# An antibody Fv against a Tatumella histone acetyltransferase

The starting design was an antibody Fv that sat with its CDR-H3 loop against helices and strands of a histone acetyltransferase from Tatumella. Every structure and effect described here was computed from a predicted complex, not measured.

Target sequence: MAVKYQKVDPQMDLFEVYKEHMQPFIQDLFGWDEQFQKQGFSRALRREDFRWVIIDDVKAGIIHRQAENENIKISLLVIFRQFQRRGYGYRLMTSLVDSTGAGKTLTWNCLKNNVPALALYDKIEATERTETDYFYCYTYQNPRLVRNQ

Starting design: VH: EVQLVESGAEVKKPGASVKVSCKASGYRFTVGFMHWVRQAPGQRLEWMGWIDSINGKTKYSQKFQDRVTITRDTSASTAYMELSSLRSEDTAIYYCARSGERVFGNQPPVSTGGFDYWGQGTLVTVSS VL: QSALTQPASVSGSPGQSITISCTGTSSDIGDDDYVSWFQQHPGKAPKLMLYDVSNRPSGVSSRFSGSKSGNTASLTISGLQAEDEADYYCSSGTSSNTVVFGGGTKLTVL

A model of the two together, with the target as the first chain:
Amino acid sequence: MAVKYQKVDPQMDLFEVYKEHMQPFIQDLFGWDEQFQKQGFSRALRREDFRWVIIDDVKAGIIHRQAENENIKISLLVIFRQFQRRGYGYRLMTSLVDSTGAGKTLTWNCLKNNVPALALYDKIEATERTETDYFYCYTYQNPRLVRNQ
Amino acid sequence: EVQLVESGAEVKKPGASVKVSCKASGYRFTVGFMHWVRQAPGQRLEWMGWIDSINGKTKYSQKFQDRVTITRDTSASTAYMELSSLRSEDTAIYYCARSGERVFGNQPPVSTGGFDYWGQGTLVTVSS
Amino acid sequence: QSALTQPASVSGSPGQSITISCTGTSSDIGDDDYVSWFQQHPGKAPKLMLYDVSNRPSGVSSRFSGSKSGNTASLTISGLQAEDEADYYCSSGTSSNTVVFGGGTKLTVL
Repeated sequence: MAVKYQKVDPQMDLFEVYKEHMQPFIQDLFGWDEQFQKQGFSRALRREDFRWVIIDDVKAGIIHRQAENENIKISLLVIFRQFQRRGYGYRLMTSLVDSTGAGKTLTWNCLKNNVPALALYDKIEATERTETDYFYCYTYQNPRLVRNQ
Repeated sequence: EVQLVESGAEVKKPGASVKVSCKASGYRFTVGFMHWVRQAPGQRLEWMGWIDSINGKTKYSQKFQDRVTITRDTSASTAYMELSSLRSEDTAIYYCARSGERVFGNQPPVSTGGFDYWGQGTLVTVSS
Repeated sequence: QSALTQPASVSGSPGQSITISCTGTSSDIGDDDYVSWFQQHPGKAPKLMLYDVSNRPSGVSSRFSGSKSGNTASLTISGLQAEDEADYYCSSGTSSNTVVFGGGTKLTVL
């Protein structure tokens, strides 16, 4: 079945979804500052850009994407715990890569201590993986396939 | 118990250089930044620069950029500040102070807004 | 030179409240919430009292509070006590990832 997206419920506590997913990794490296995290969430992640990720007719997770000219940036990708390790993350990422148009890019970052997510992302045929002090940074670029004859 | 312990007081002549050390303990040295801040007698605090502990990149105040060099040794958990071409107006107490880093989501890190731990200060006296 | 302006001195009596201002530009205070406040007693290193405008580190009394309006940050000390007599400095991060301090304010308690 194709991956489908649906707008999230207006009443859904998206910050708690973010917190449950990210807090273990952020706490491990930096410590968790609740006020900073809430401020960052409200400033950086517009609610209208969140979608349910629907795979096999179930709401398997949440995604937040930001369009930036010729690039789509994945800001947050969560597969809920009960659906993890069932290939849903791989199907989602493959779908995002496959839907990236010619001459366009798809980017995403992952904390170096987020071992499960890194294992997923290293299976994806990204064009490039670079790194910063705390992140691996992935880029997929759809190559130009044809020139006019 | 986070501690920043600086090297002892120094007396220097004009034109010389001084190198002050700041040994950190009680936290993960490679996370965050080490800043250097000085205070001449009876005067205000002056920010001199920072070093990113993990990668060694630096940023300097315009006032000091031609004379200051900040380095670190991660294996020793120690930062250093070297000030060259000393003048009498460089007589001051030199502090190291740390700031941490915070991350929201998968965005680039930002430093914390405060210097939560300071060294005890190193008096550098420049006189002929 | 400092980019942040503080009054040179303020005074108050025990039990009163006082406010110390810190004024900068949009590029240091106005657009960002990176304002910190430090207390410095004679002969001592500065101590962080507030960060991110209004956040108190663990162990700092709730008598210390902070706010920001436009290009001006404020430190308010309520219920003044003798040990509050010290120099107070504000700082801010700039848009170029540097730090600026205010000129400092001497607080005298009666």

Binder residues carry H: or L: for the heavy or light chain, unprefixed residues belong to the target, and numbering is sequential along each chain.

H:Phe104 lay among target Tyr18, Phe36, Gln37, Gly40, Phe41, Ala44 and Leu45, while its CDR-H3 neighbours reached Phe30, Asn109, Tyr134 and Phe135. CDR-H2 faced Asp133, and the light chain met the helical residues Gln35 and Arg43. Each trial was made on the best design so far, the incumbent, and compared with it.

## The heavy-chain loops

In trial 1, H:V103I/H:F104L was predicted to be very harmful. The valine had rested against Phe30 and Phe135, and the phenylalanine had filled the largely helical pocket. The variant could not be placed reliably. Both changes kept the side chains hydrophobic, which suggests that shape matters here, though neither can be blamed alone.

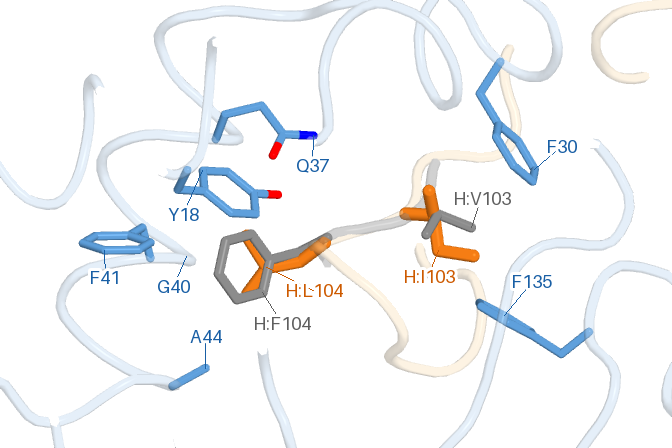
H:V103I/H:F104L near target Tyr18, Phe30, Phe41 and Phe135, with old side chains gray, new ones orange and target residues blue. Dashes in these pictures mark polar contacts in a single prediction; the text follows the consensus of the predictions, so the two can differ.

With H:R28M/H:N106S in trial 2, predicted affinity decreased sharply. H:Arg28 in CDR-H1 had only grazed Asp28 and Leu29, whereas H:Asn106 had packed on the strand residues Asn109 and Phe135 and made a backbone hydrogen bond to Asn109. The asparagine seems the likelier loss, but there was no dependable pose to check.

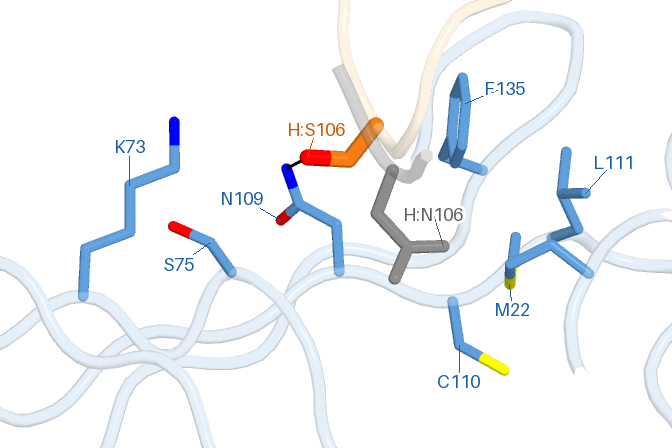
H:N106S among target Ser75, Asn109, Leu111 and Phe135.

Trial 3, H:I54H, was predicted to be harmless but no better, and was not kept. Histidine lay against Asp133 as isoleucine had, so this CDR-H2 position did not appear to need an aliphatic side chain.

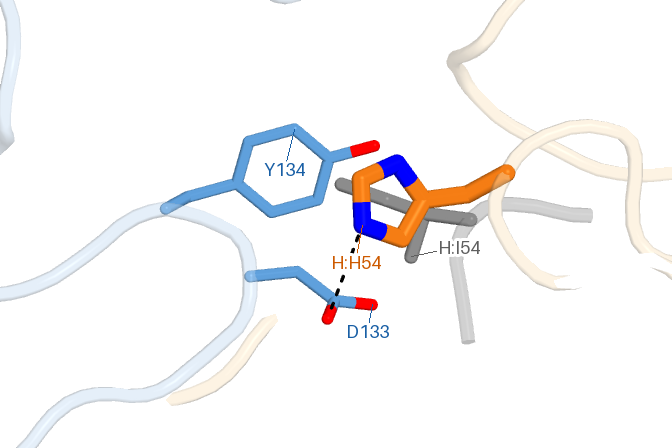
H:I54H beside target Asp133 and Tyr134.

The modelled interface deteriorated badly with H:V31I/H:E101D in trial 4. Both original residues had touched Phe30, and H:Glu101 had also packed against and hydrogen-bonded to Tyr134. Aspartate may have fallen short of the tyrosine, or isoleucine may have crowded Phe30, but the variant's placement was uncertain.

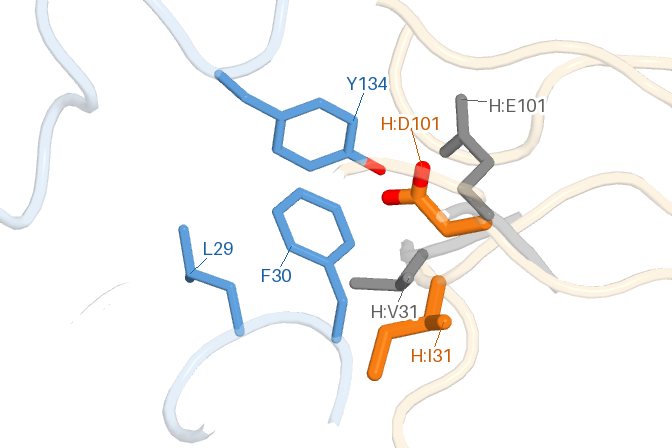
H:V31I/H:E101D laid onto the incumbent's pose, with target Leu29, Phe30 and Tyr134.

H:R102I/H:F104E, in trial 5, was expected to hurt greatly. H:Arg102 had leaned on Phe36, next to the pocket holding H:Phe104. No convincing pose emerged. Burying a carboxylate among aromatic and aliphatic residues is costly and was a plausible cause, although the arginine change may have contributed.

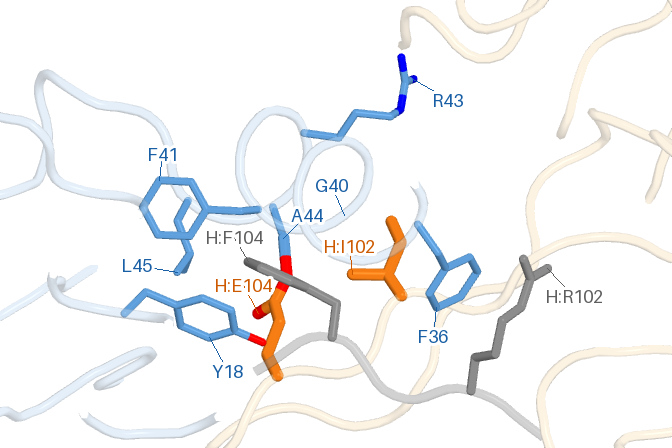
H:R102I/H:F104E with target Tyr18, Phe36, Phe41, Arg43 and Leu45.

In trial 6, H:N106Q decreased predicted affinity. The longer amide hydrogen-bonded to the backbone of Ile74 and Asn109 and touched Ser75, but gave up Phe135. The Fv shifted, with H:Ile54 leaving Asp133 and H:Lys57 forming a salt bridge to it. The new bonds apparently did not repay the altered fit.

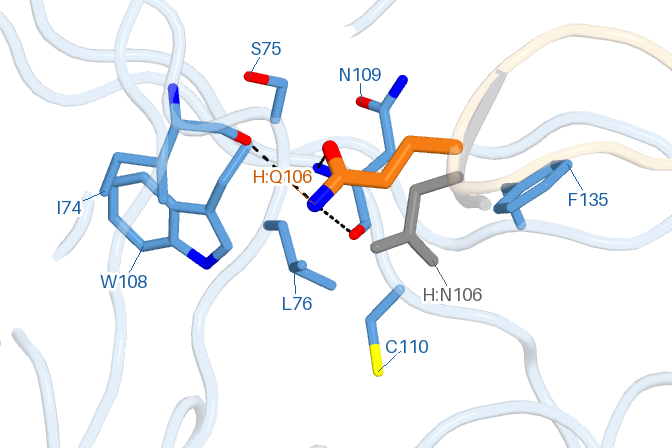
H:N106Q beside target Ile74, Ser75, Asn109 and Phe135.

## The light-chain framework

Trial 7, L:Y51K, was predicted to be harmful. This framework tyrosine had only brushed target Asp33. Lysine might have paired with that acid, yet the variant had no trustworthy pose, and so slight an original contact does not explain the result.

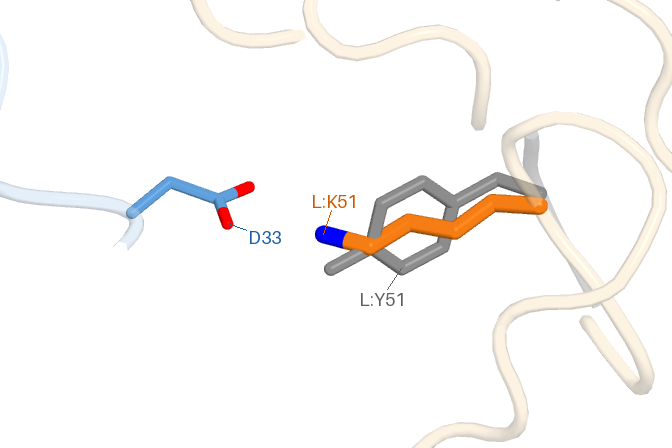
L:Y51K next to target Asp33.

## Around target Phe30, Asp133 and Tyr134

Predicted affinity decreased steeply with H:E101R in trial 8. Glutamate had fitted against Phe30 and Tyr134, hydrogen-bonding to the latter, while the arginine variant could not be positioned with confidence. Its length, its positive charge or both may have been unsuitable.

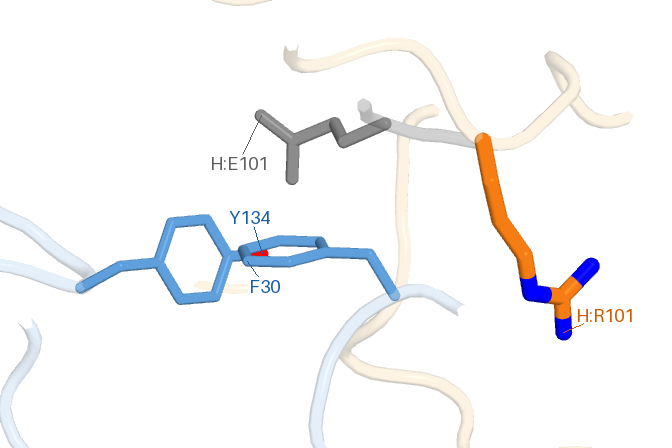
H:E101R overlaid on the incumbent's pose, with target Phe30 and Tyr134.

In trial 9, H:E101H improved the modelled interface and became the incumbent. Histidine kept both packing partners and the Tyr134 hydrogen bond. Elsewhere, H:Asp52 gained a hydrogen bond to Tyr134 and H:Lys57 a salt bridge to Asp133, while H:Ile54 left Asp133, H:Val103 left Phe135 and L:Asn55 lost its bond to Gln35. A compact polar ring probably suited two aromatic neighbours better than a carboxylate did.

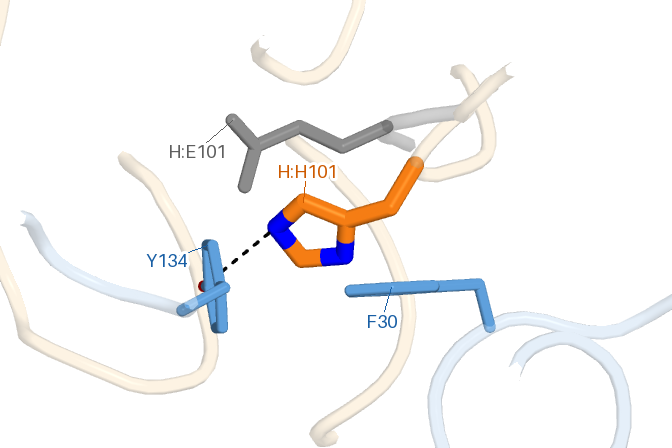
H:E101H with target Phe30 and Tyr134.

H:I54K/H:S99A was expected to help in trial 10, and both changes were carried forward. Lysine lay on Tyr134, as isoleucine had in the incumbent, and L:Tyr34 gained contact with Phe36. Neither residue at H:99 engaged the target steadily. Positive charge near Asp133 or an indirect effect on CDR-H3 could account for the gain, and the trial did not separate them.

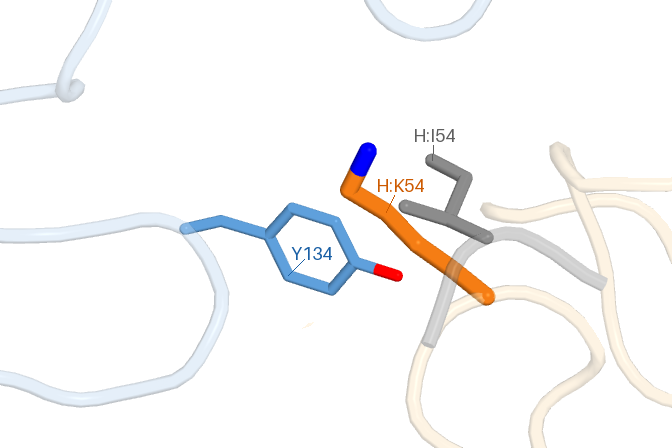
H:I54K beside target Tyr134.

Predicted affinity increased with H:S53N/H:K57D in trial 11, making this the incumbent. H:53 had no lasting target contact before or after, and H:57 lost its salt bridge to Asp133. H:Lys54 now packed on Asp133 and H:Val103 regained Phe135, although H:Asn106 lost a hydrogen bond to the Asn109 backbone. The benefit was presumably indirect and cannot be assigned to either change.

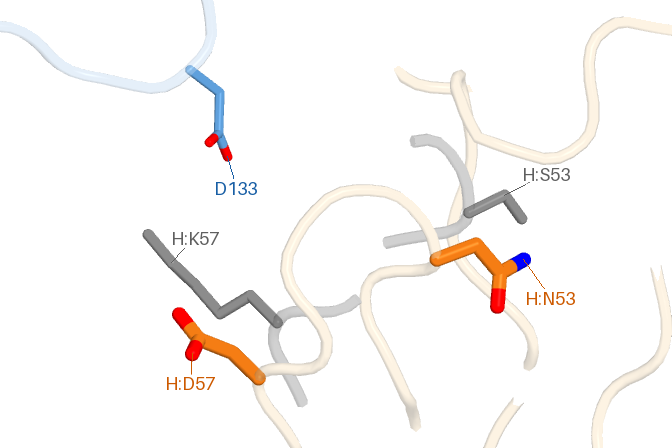
H:S53N/H:K57D with target Asp133.

## CDR-H3 and its surroundings

Trial 12, H:V103W, was predicted to be very harmful. Tryptophan kept the valine's packing on Phe30 and Phe135 and its backbone bond to Gln37, and also reached Ile26 and Leu111. However, H:Arg28 lost a hydrogen bond to the Leu29 backbone, and H:Lys54 came off Asp133. The bulky ring may have won local contact at the expense of the neighbouring loops.

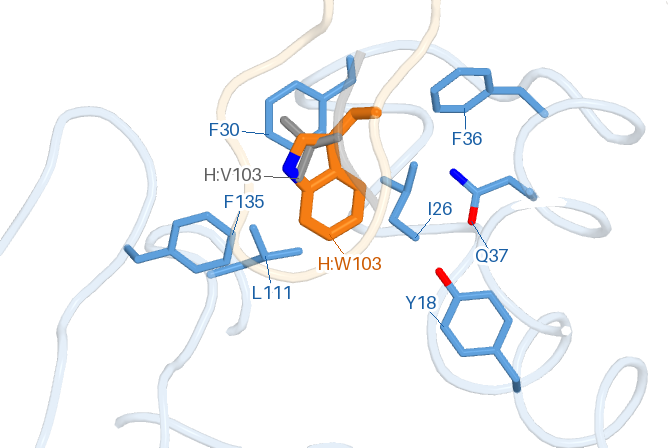
H:V103W among target Ile26, Phe30, Gln37, Leu111 and Phe135.

With H:R102V/H:N106M in trial 13, the modelled interface deteriorated severely. The arginine had lain against Phe36 and the asparagine against Asn109, and no reliable pose remained. Valine may have lacked the reach, or methionine may have fitted poorly where a short amide had sat.

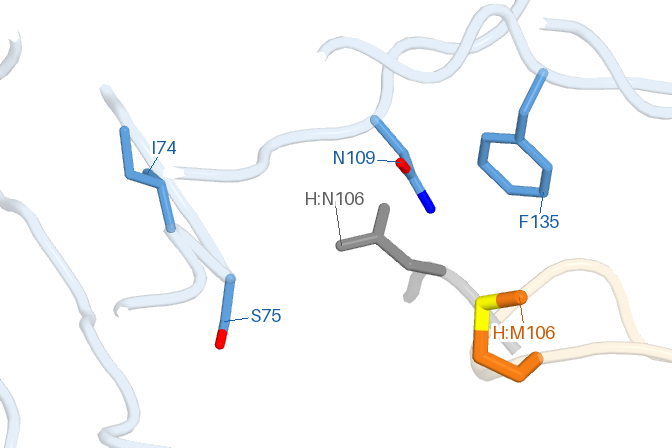
H:N106M laid onto the incumbent's pose, with target Ile74, Ser75, Asn109 and Phe135.

H:T30F left predicted affinity about the same in trial 14 and was not retained. Both side chains at this CDR-H1 position merely skimmed Tyr134, so the ring seemingly had little to rest on. A backbone hydrogen bond from L:Asp52 to Gln39 disappeared without evident cost.

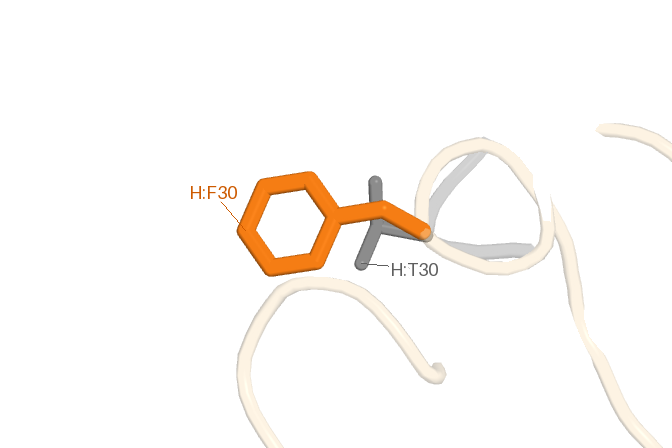
H:T30F, with no target residue close enough to be drawn.

In trial 15, H:N106M/L:Y51W was expected to hurt badly. Methionine added Met22 and Phe135 to the Asn109 contact. Tryptophan added Phe36 but lacked the hydrogen bond that L:Tyr51 by now made to target Asp33. H:Val103 also lost Phe135, and light-chain contacts with Gln39 and Arg43 loosened. Extra hydrophobic bulk apparently could not replace the original fit, at one site or both.

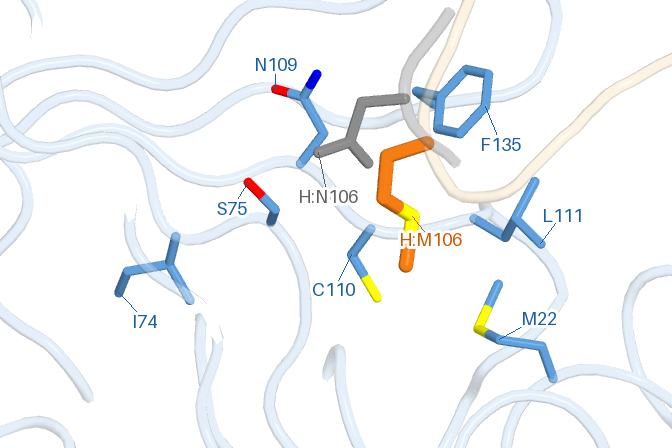
H:N106M among target Met22, Ser75, Asn109 and Phe135.

H:H101F/H:S111N greatly decreased predicted affinity in trial 16. Phenylalanine kept Phe30 but lost both packing and hydrogen bonding with Tyr134, while H:111 had no steady contact in either form. The Fv moved, rearranging the CDR-H1 contacts around Gln27, Asp28 and Leu29. A ring without a polar group may be insufficient at H:101, though the second change could share the blame.

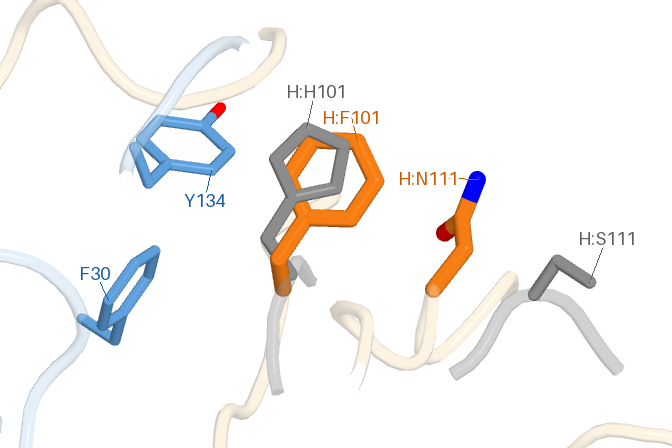
H:H101F/H:S111N with target Phe30 and Tyr134.

## CDR-L1 and target Arg43

Trial 17, L:D33L, was predicted to be harmless, with no gain, so the incumbent stayed. L:Asp33 had formed a salt bridge with Arg43, whereas leucine made no persistent contact. Neighbouring L:Asp32 took over the bridge, which probably cushioned the loss.

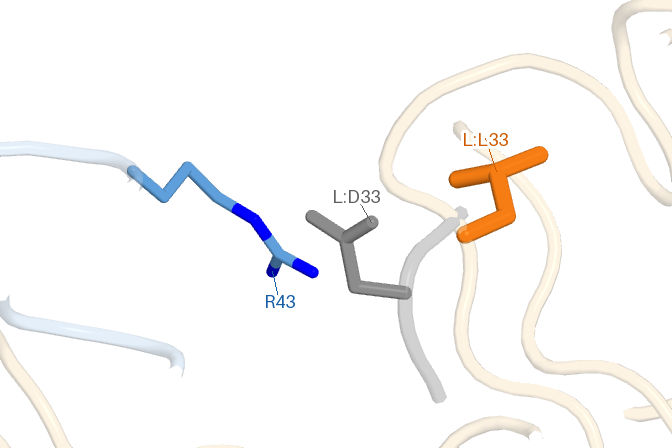
L:D33L beside target Arg43.

## The whole interface

The best design came from trial 11 and carried H:S53N/H:I54K/H:K57D/H:S99A/H:E101H. Its interface was modelled with confidence, and its predicted affinity was far above that of the start.

Final design: VH: EVQLVESGAEVKKPGASVKVSCKASGYRFTVGFMHWVRQAPGQRLEWMGWIDNKNGDTKYSQKFQDRVTITRDTSASTAYMELSSLRSEDTAIYYCARAGHRVFGNQPPVSTGGFDYWGQGTLVTVSS VL: QSALTQPASVSGSPGQSITISCTGTSSDIGDDDYVSWFQQHPGKAPKLMLYDVSNRPSGVSSRFSGSKSGNTASLTISGLQAEDEADYYCSSGTSSNTVVFGGGTKLTVL

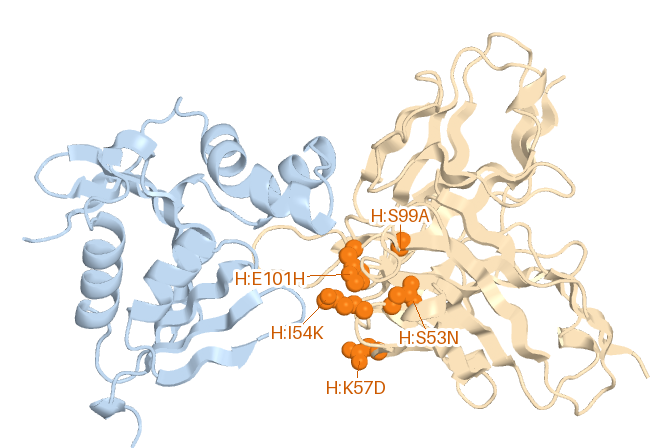
The final complex, with the target pale blue, the binder pale orange and the side chains that differ from the start as orange spheres.

The predictions favor a binder anchored by CDR-H3. That means phenylalanine at H:104 in the pocket lined by Tyr18, Phe36 and Phe41, a small hydrophobic residue at H:103 against Phe30 and Phe135, and a short amide at H:106 beside Asn109. The case for H:Phe104, like that for H:Arg102 on Phe36, rests on contacts and paired changes. At H:101, they favor histidine, which both packed against Phe30 and Tyr134 and hydrogen-bonded to the tyrosine.

Around this core, they favor tyrosine at L:51 near target Asp33 and are consistent with lysine at H:54 near Asp133 and a CDR-L1 acid within reach of Arg43. They argue against arginine at H:101, tryptophan at H:103, longer side chains at H:106 and, probably, charge at H:104. Larger residues at H:103 and H:106 are best avoided even when they touch more of the target.